The target is a zeta toxin domain-containing protein from Acetobacteraceae.

Target sequence: MTRLLIYAGPNGSGKSSLRVGTSADIEPVDVVIDPDQIARGINPASPRDADREAGRRAIEIFNISLATGKSISLETTLSGHSIIRRITAARMAGYHVELRYIALASVEMNVQRVRARAAGGGHFIEPEAIRRRYIGSLVNLPTVIGLSDRVVISDNSGVMPEPVLEIENGQIVRRGVTMPGWLVSTCPDFCC

Starting minibinder: EKFDKDFEKYAGDLEKLAKQFLKVFKKKGIKVSEEKVIEALSKLTEKQQKLHYIALQLMLMDN

Co-folded model of the target and the binder:
Amino acid sequence: MTRLLIYAGPNGSGKSSLRVGTSADIEPVDVVIDPDQIARGINPASPRDADREAGRRAIEIFNISLATGKSISLETTLSGHSIIRRITAARMAGYHVELRYIALASVEMNVQRVRARAAGGGHFIEPEAIRRRYIGSLVNLPTVIGLSDRVVISDNSGVMPEPVLEIENGQIVRRGVTMPGWLVSTCPDFCC
Amino acid sequence: EKFDKDFEKYAGDLEKLAKQFLKVFKKKGIKVSEEKVIEALSKLTEKQQKLHYIALQLMLMDN
């Protein structure tokens, strides 16, 4: 079965680390789509200046991969409507869609982690964009849960990502010991 | 709400529903065969079919 693996969450939540730490040897895919990596390839000196072009290239790569039946791993904030369109297209092409969502207890944690990353030479993102995407990501989460075959949700506020909710075919298959407040607020129907 | 009633026109008719997905995919440059869309829809519950339909139609309004 052809797979679409989506590593999703607000900027600075740990999407790339989760993907690299969990999937390198166990879950190989034909195509890895990482918009931040694409932006760095376009403009190594100032990757943020290439963000719009990187986004367009990510969509193009996705569409080509889908048309040729390639398995895909992609990273996304889950904000905006493009990801919803891509998930639906993948499901209609016969893909198994798995969402791996990762978030932090507060948006200020995201801002601080991106700032620390940028100070160490990583990809800079303006705080206002981080805050906007944080909200947009959480707003989309309930919908995307409904569109996906399997969902694993993690809280990365501590020292390691902690899985707090697993859903398969719309049914909860595992609950963490403690439900984070951001998840209860965003997805109350899954936390009761 | 509006899309809930609109979806009822297609419920139980996988070919008709598949054509609606294909219209949007064509507009967005996404190539998926009608046969694959019909097969995918047949594996979904009607509730899942409706959710994808609504999500797709809302995306058209943002063009």
């Amino acid at each position: 079965m052809t797979r679409l693996l989506i590593y999703a969450g607000p900027n600075g939540s740990g999407k790339s680390s989760l993907r690299v730490g969990t999937s390198a040897d166990i879950e190989p895919v034909d195509v890895v789509i990482d918009p931040d990596q694409i932006a760095r390839g376009i403009n190594p000196a100032s990757p943020r200046d290439a963000d719009r072009e990187a986004g367009r290239r990510a969509i193009e790569i996705f569409n080509i991969s889908l048309a040729t039946g390639k398995s895909i791993s992609l990273e996304t904030t889950l904000s905006g409507h493009s990801i919803i369109r891509r998930i639906t297209a993948a499901r209609m092409a016969g893909y198994h869609v798995e969402l791996r969502y990762i978030a932090l207890a507060s948006v200020e944690m995201n801002v601080q982690r991106v700032r620390a990353r940028a100070a160490g030479g990583g990809h800079f993102i303006e705080p206002e964009a981080i805050r906007r995407r944080y909200i947009g990501s959480l707003v989309n989460l309930p919908t995307v849960i409904g569109l996906s075959d399997r969902v694993v949700i993690s809280d990365n506020s501590g020292v390691m990502p902690e899985p707090v909710l697993e859903i398969e075919n719309g049914q909860i298959v595992r609950r963490g010991v403690t439900m984070p407040g951001w998840l209860v607020s965003t997805c109350p129907d899954f936390c009761c | 709400e509006k899309f809930d009633k609109d979806f009822e026109k297609y419920a139980g008719d996988l070919e008709k529903l598949a054509k609606q997905f294909l219209k949007v995919f064509k507009k967005k440059g996404i190539k998926v065969s009608e046969e694959k869309v019909i097969e995918a829809l047949s594996k979904l519950t009607e509730k899942q079919q409706k959710l994808h339909y609504i999500a797709l139609q809302l995306m058209l309004m943002d063009n």

All structures and binding outcomes here are computational estimates, and none has been measured.

The first trial is I30R. The binder's I30 sits in the loop after helix 2, resting against the target's A89. The I30R variant is predicted to bind worse than its parent, the best design so far. The model cannot place it reliably on the target, so its contacts are unknown. Alanine offers a small nonpolar surface, which likely suits isoleucine better than a long, charged arginine.

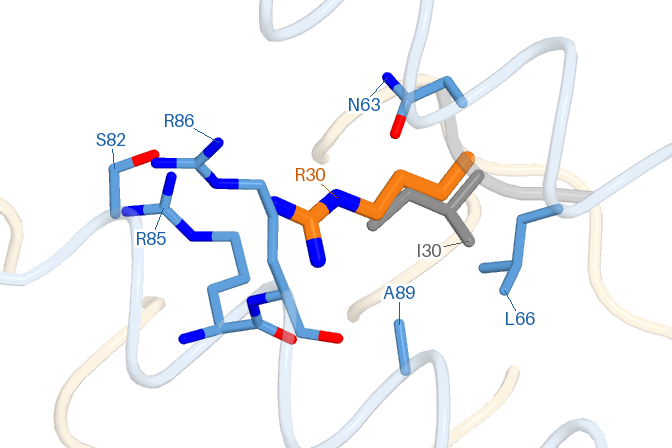
I30R overlaid on the parent's pose near target R85, R86 and A89, with the old side chain gray, the new one orange and target residues blue. Each close-up shows one of several predicted models, with close polar atoms joined by dashes; some don't hold up in repeat predictions, and the text doesn't count them.

Next is H52Y, in helix 4. H52 hydrogen-bonds to the target's T88 and presses against T88, R91, M92 and L147. Set against the parent, the variant is predicted to be inferior, and no dependable pose emerges. Tyrosine can form hydrogen bonds too, but its larger ring and more distant polar group may not reproduce histidine's fit.

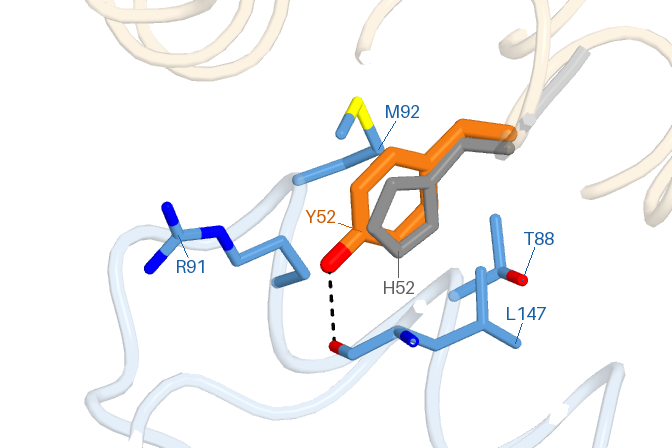
H52Y with target T88, R91, M92 and L147.

F25L+A40M changes two neighbors of the target's M92. F25, in helix 2, touches both A89 and M92, while A40 meets M92 from helix 3. The pair seems to disfavor complex formation in the model, which leaves the binder's position uncertain. Leucine may cover less surface than the ring, or methionine may crowd alanine's place, but the two effects cannot be separated.

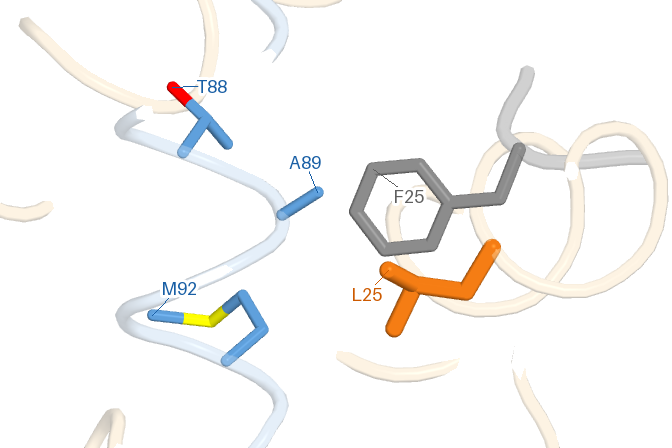
F25L with target T88, A89 and M92.

F25Q alone puts a polar amide in place of that same ring against A89 and M92. The predicted effect on binding is strongly unfavorable. There is no trustworthy pose to inspect, but neither target side chain is a good hydrogen-bond partner for glutamine, so this spot probably needs nonpolar bulk.

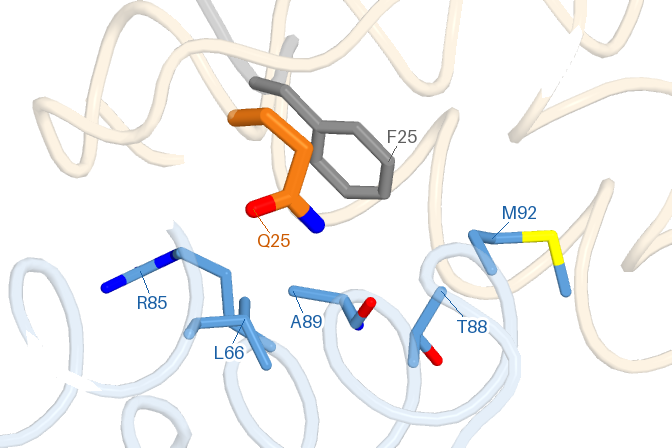
F25Q overlaid on the parent's pose near target T88, A89 and M92.

L41M swaps one hydrophobic side chain for another in helix 3, where L41 also touches the target's M92. Predicted binding worsens, and the complex no longer has a well-defined arrangement. Shape may matter as well as hydrophobicity here, with branched leucine fitting better than flexible methionine.

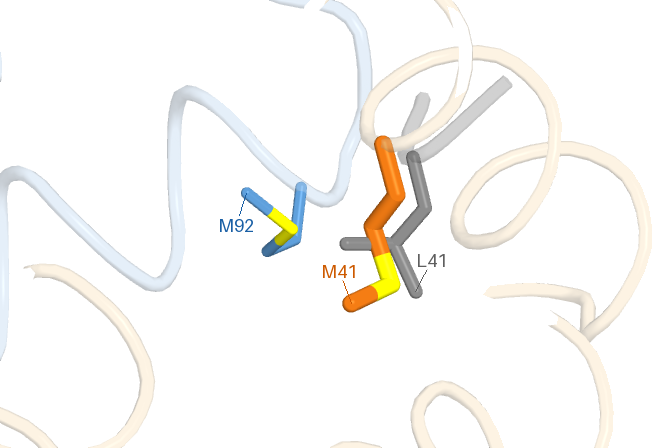
L41M beside target M92.

F25Y+A40S adds a hydroxyl to each of two binder residues, the ring against target A89 and M92 and the alanine against M92. This variant is expected to bind worse, and its placement is unresolved. Burying a hydroxyl without a partner is costly, which could apply to either mutation or both.

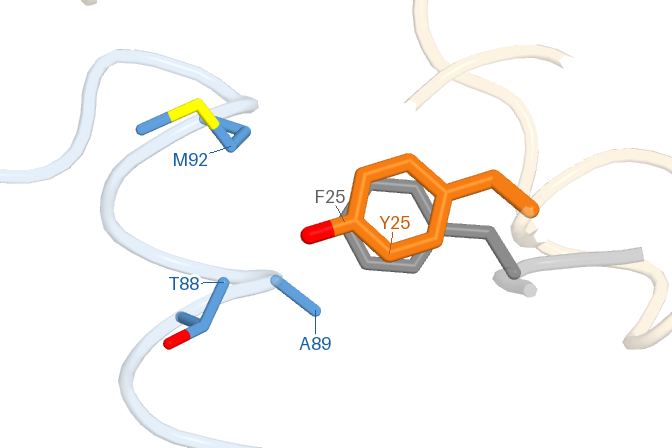
F25Y with target T88, A89 and M92.

D62E lengthens an acidic side chain in the binder's C-terminal tail, where D62 only grazes the target's H81. Its predicted binding is about indistinguishable from the parent's. E62 reaches the target's R85 and forms a salt bridge, but an exposed ion pair on a mobile tail may gain little over contact with water. The starting design remains the parent.

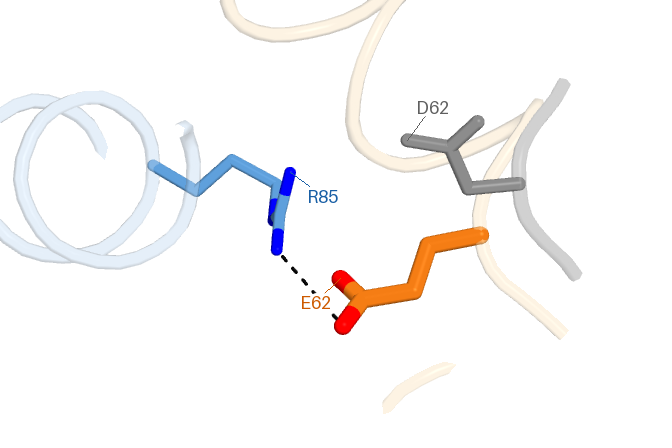
D62E beside target R85, with the parent overlaid on the variant's pose.

K28Y falls at the end of helix 2, where the lysine makes only glancing contact with the target's N63. Relative to the parent, it seems to favor formation of the modelled complex. Y28 lies against the target's R85. An aromatic ring is a good partner for arginine, and removing a positive charge nearby may also help. K28Y is carried forward.

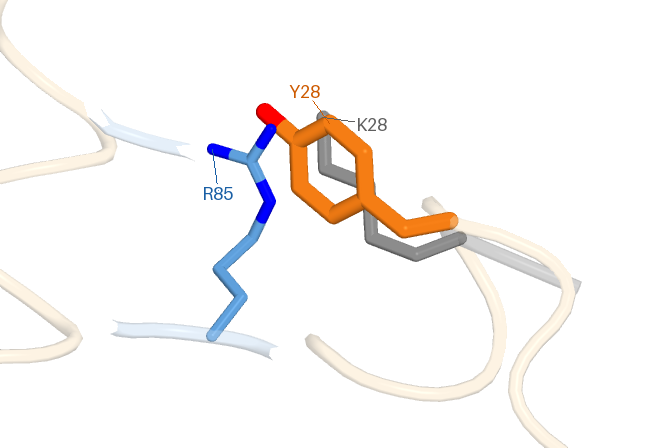
K28Y beside target R85.

L51K puts a charge in helix 4, where L51 touches the target's G146 and L147. The predicted effect is favorable. K51 keeps the contact with G146 and loses the one with L147, so the contacts do not explain the gain. Perhaps the position is exposed enough for lysine's hydrocarbon stem to touch the target while its charge stays in water. L51K joins the parent.

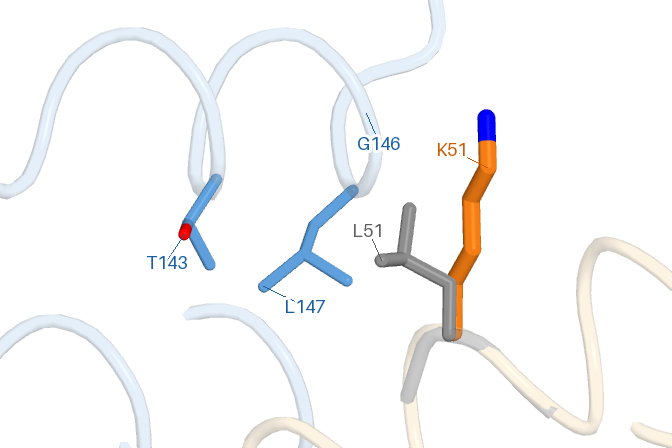
L51K with target T143, G146 and L147.

Y28N+H52F replaces the binder's ring against target R85, along with the histidine that bonds to T88 and touches R91, M92 and L147. Predicted binding worsens sharply, with no reliable pose. Asparagine has little surface to offer arginine, and phenylalanine's side chain cannot make the bond to T88. Either loss could be responsible.

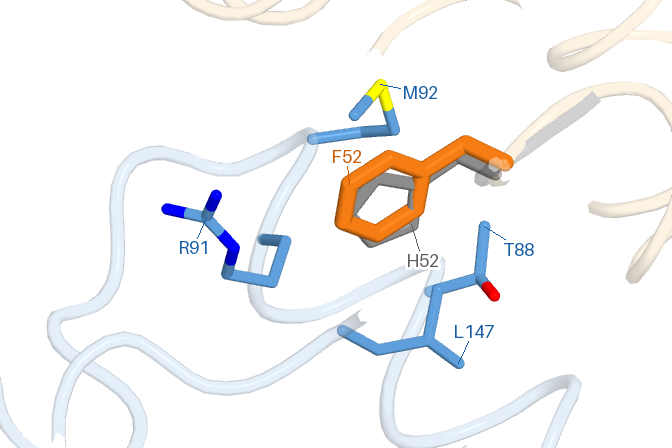
H52F with target T88, R91, M92 and L147.

G29Y adds a ring to the loop just after helix 2, where G29 brushes the target's N63. The variant is predicted to bind far worse, and the model finds no convincing placement for it. Glycines at helix ends often adopt backbone angles that other residues tolerate poorly, so tyrosine may distort the turn or simply lack room.

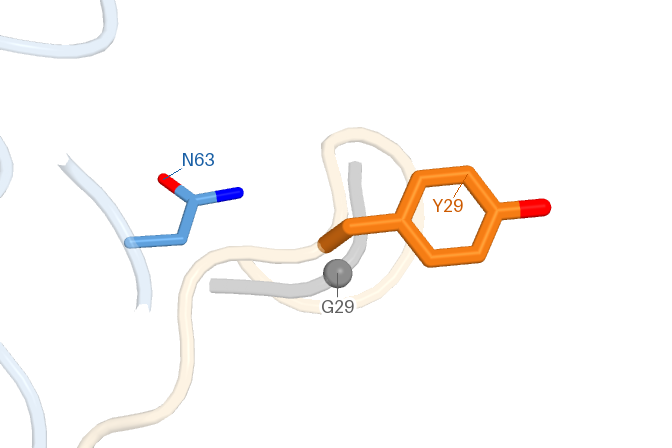
G29Y overlaid on the parent's pose near target N63.

L14N changes a helix 2 residue that has no persistent contact with the target. Compared with the parent, the variant's predicted binding is superior. N14 makes no lasting contact either, so the contacts offer no explanation, though an indirect effect on how the binder's helices sit is possible. The parent now includes L14N.

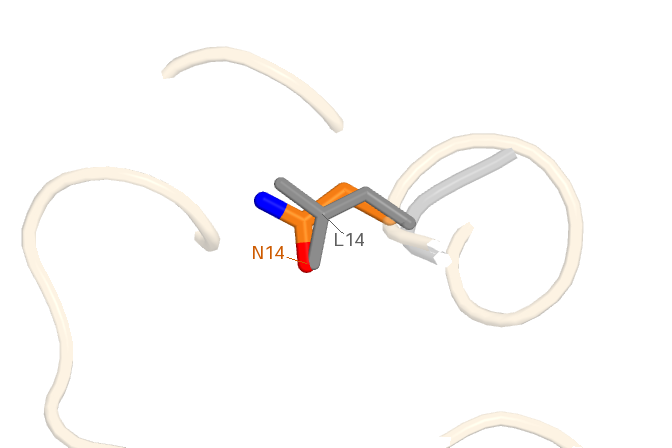
L14N, with no target residue close enough to be drawn.

L60D+D62T alters the binder's C-terminal end. L60, in helix 4, has no regular target partner, while D62 touches the target's H81 in the current parent. Together the mutations seem to favor complex formation in the prediction. Neither new residue stays in contact with the target. Elsewhere, the binder's L44 comes to rest against target R91, and H52 loses a hydrogen bond it had been making to that arginine. The interface may have settled a little differently, but neither mutation can be credited alone. Both are kept.

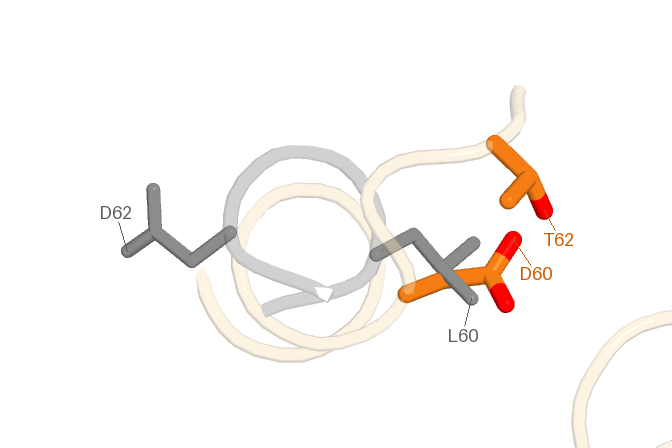
L60D+D62T, with the parent overlaid on the variant's pose and no target residue close enough to be drawn.

Y28Q trades the binder's ring against target R85 for an amide. The predicted effect on binding is unfavorable. Q28 still touches R85 and even hydrogen-bonds to it, while H52 regains its bond to target R91 and L44 loses contact with that residue. The extra hydrogen bonds do not compensate. Since tyrosine also outdoes lysine here, its broad, flat surface is probably what suits R85.

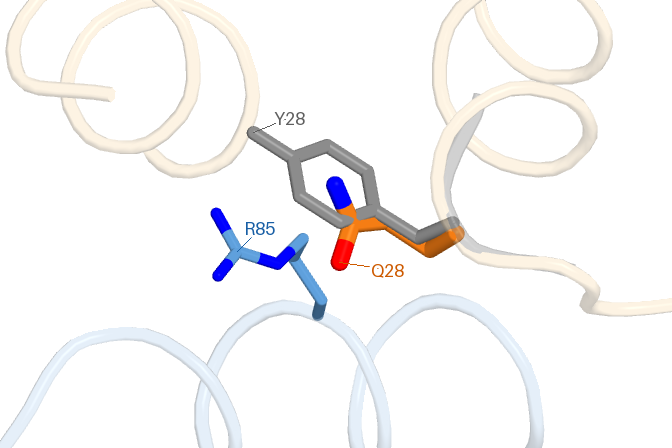
Y28Q beside target R85.

H52L puts an aliphatic side chain where histidine bonds to the target's T88 and nestles among T88, R91, M92 and L147. Predicted binding worsens greatly. L52 retains only L147, and the binder's L44, K51 and A55 lose their contacts with target R91, G146 and L147, respectively. New contacts from binder I30 to R85 and K36 to A93 suggest that the binder has shifted. Taken with H52Y, this implies that the site needs histidine's combination of a compact ring and a well-placed polar atom.

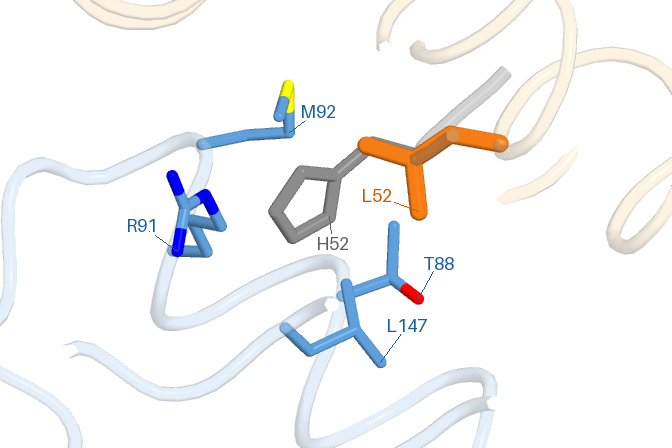
H52L with target T88, R91, M92 and L147.

The best design overall carries L14N+K28Y+L51K+L60D+D62T. It is predicted to bind far better than the start, and its modelled interface is well defined.

Final sequence: EKFDKDFEKYAGDNEKLAKQFLKVFKKYGIKVSEEKVIEALSKLTEKQQKKHYIALQLMDMTN

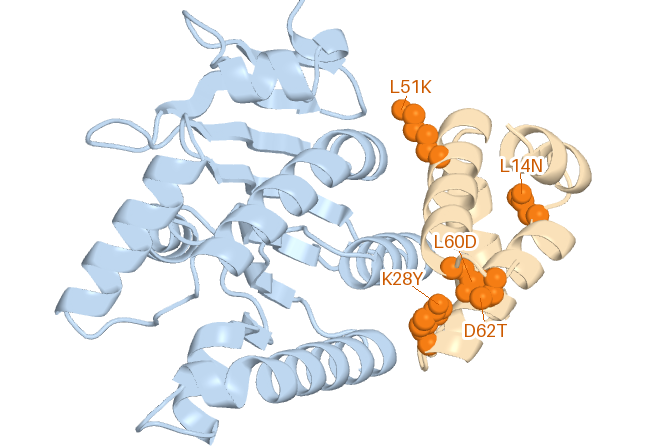
The final complex, with the target pale blue, the binder pale orange and side chains that differ from the start shown as orange spheres.

For this target, the predictions favor a close-fitting nonpolar cradle around M92, built from the binder's F21, F25, V37, A40 and L41, with I30 and V32 covering the target's A89 and A93. They favor histidine at binder position 52 to bond with T88, and tyrosine at 28 to lie against R85. Lysine is preferred to leucine at 51, beside the target's G146. The binder's L44, A55, L56 and M59 complete the modelled interface, although none is tested by mutation. The changes at 14, 60 and 62 are favored without touching the target, for reasons that remain unclear.

The predictions argue against replacing H52, putting a polar residue at 25 or arginine at 30, or adding bulk at the G29 turn. Even the conservative L41M is disfavored. Preserving the fit around the target's T88, A89 and M92 appears to matter most, and an added salt bridge or hydrogen bond to R85 does not by itself promise better predicted binding.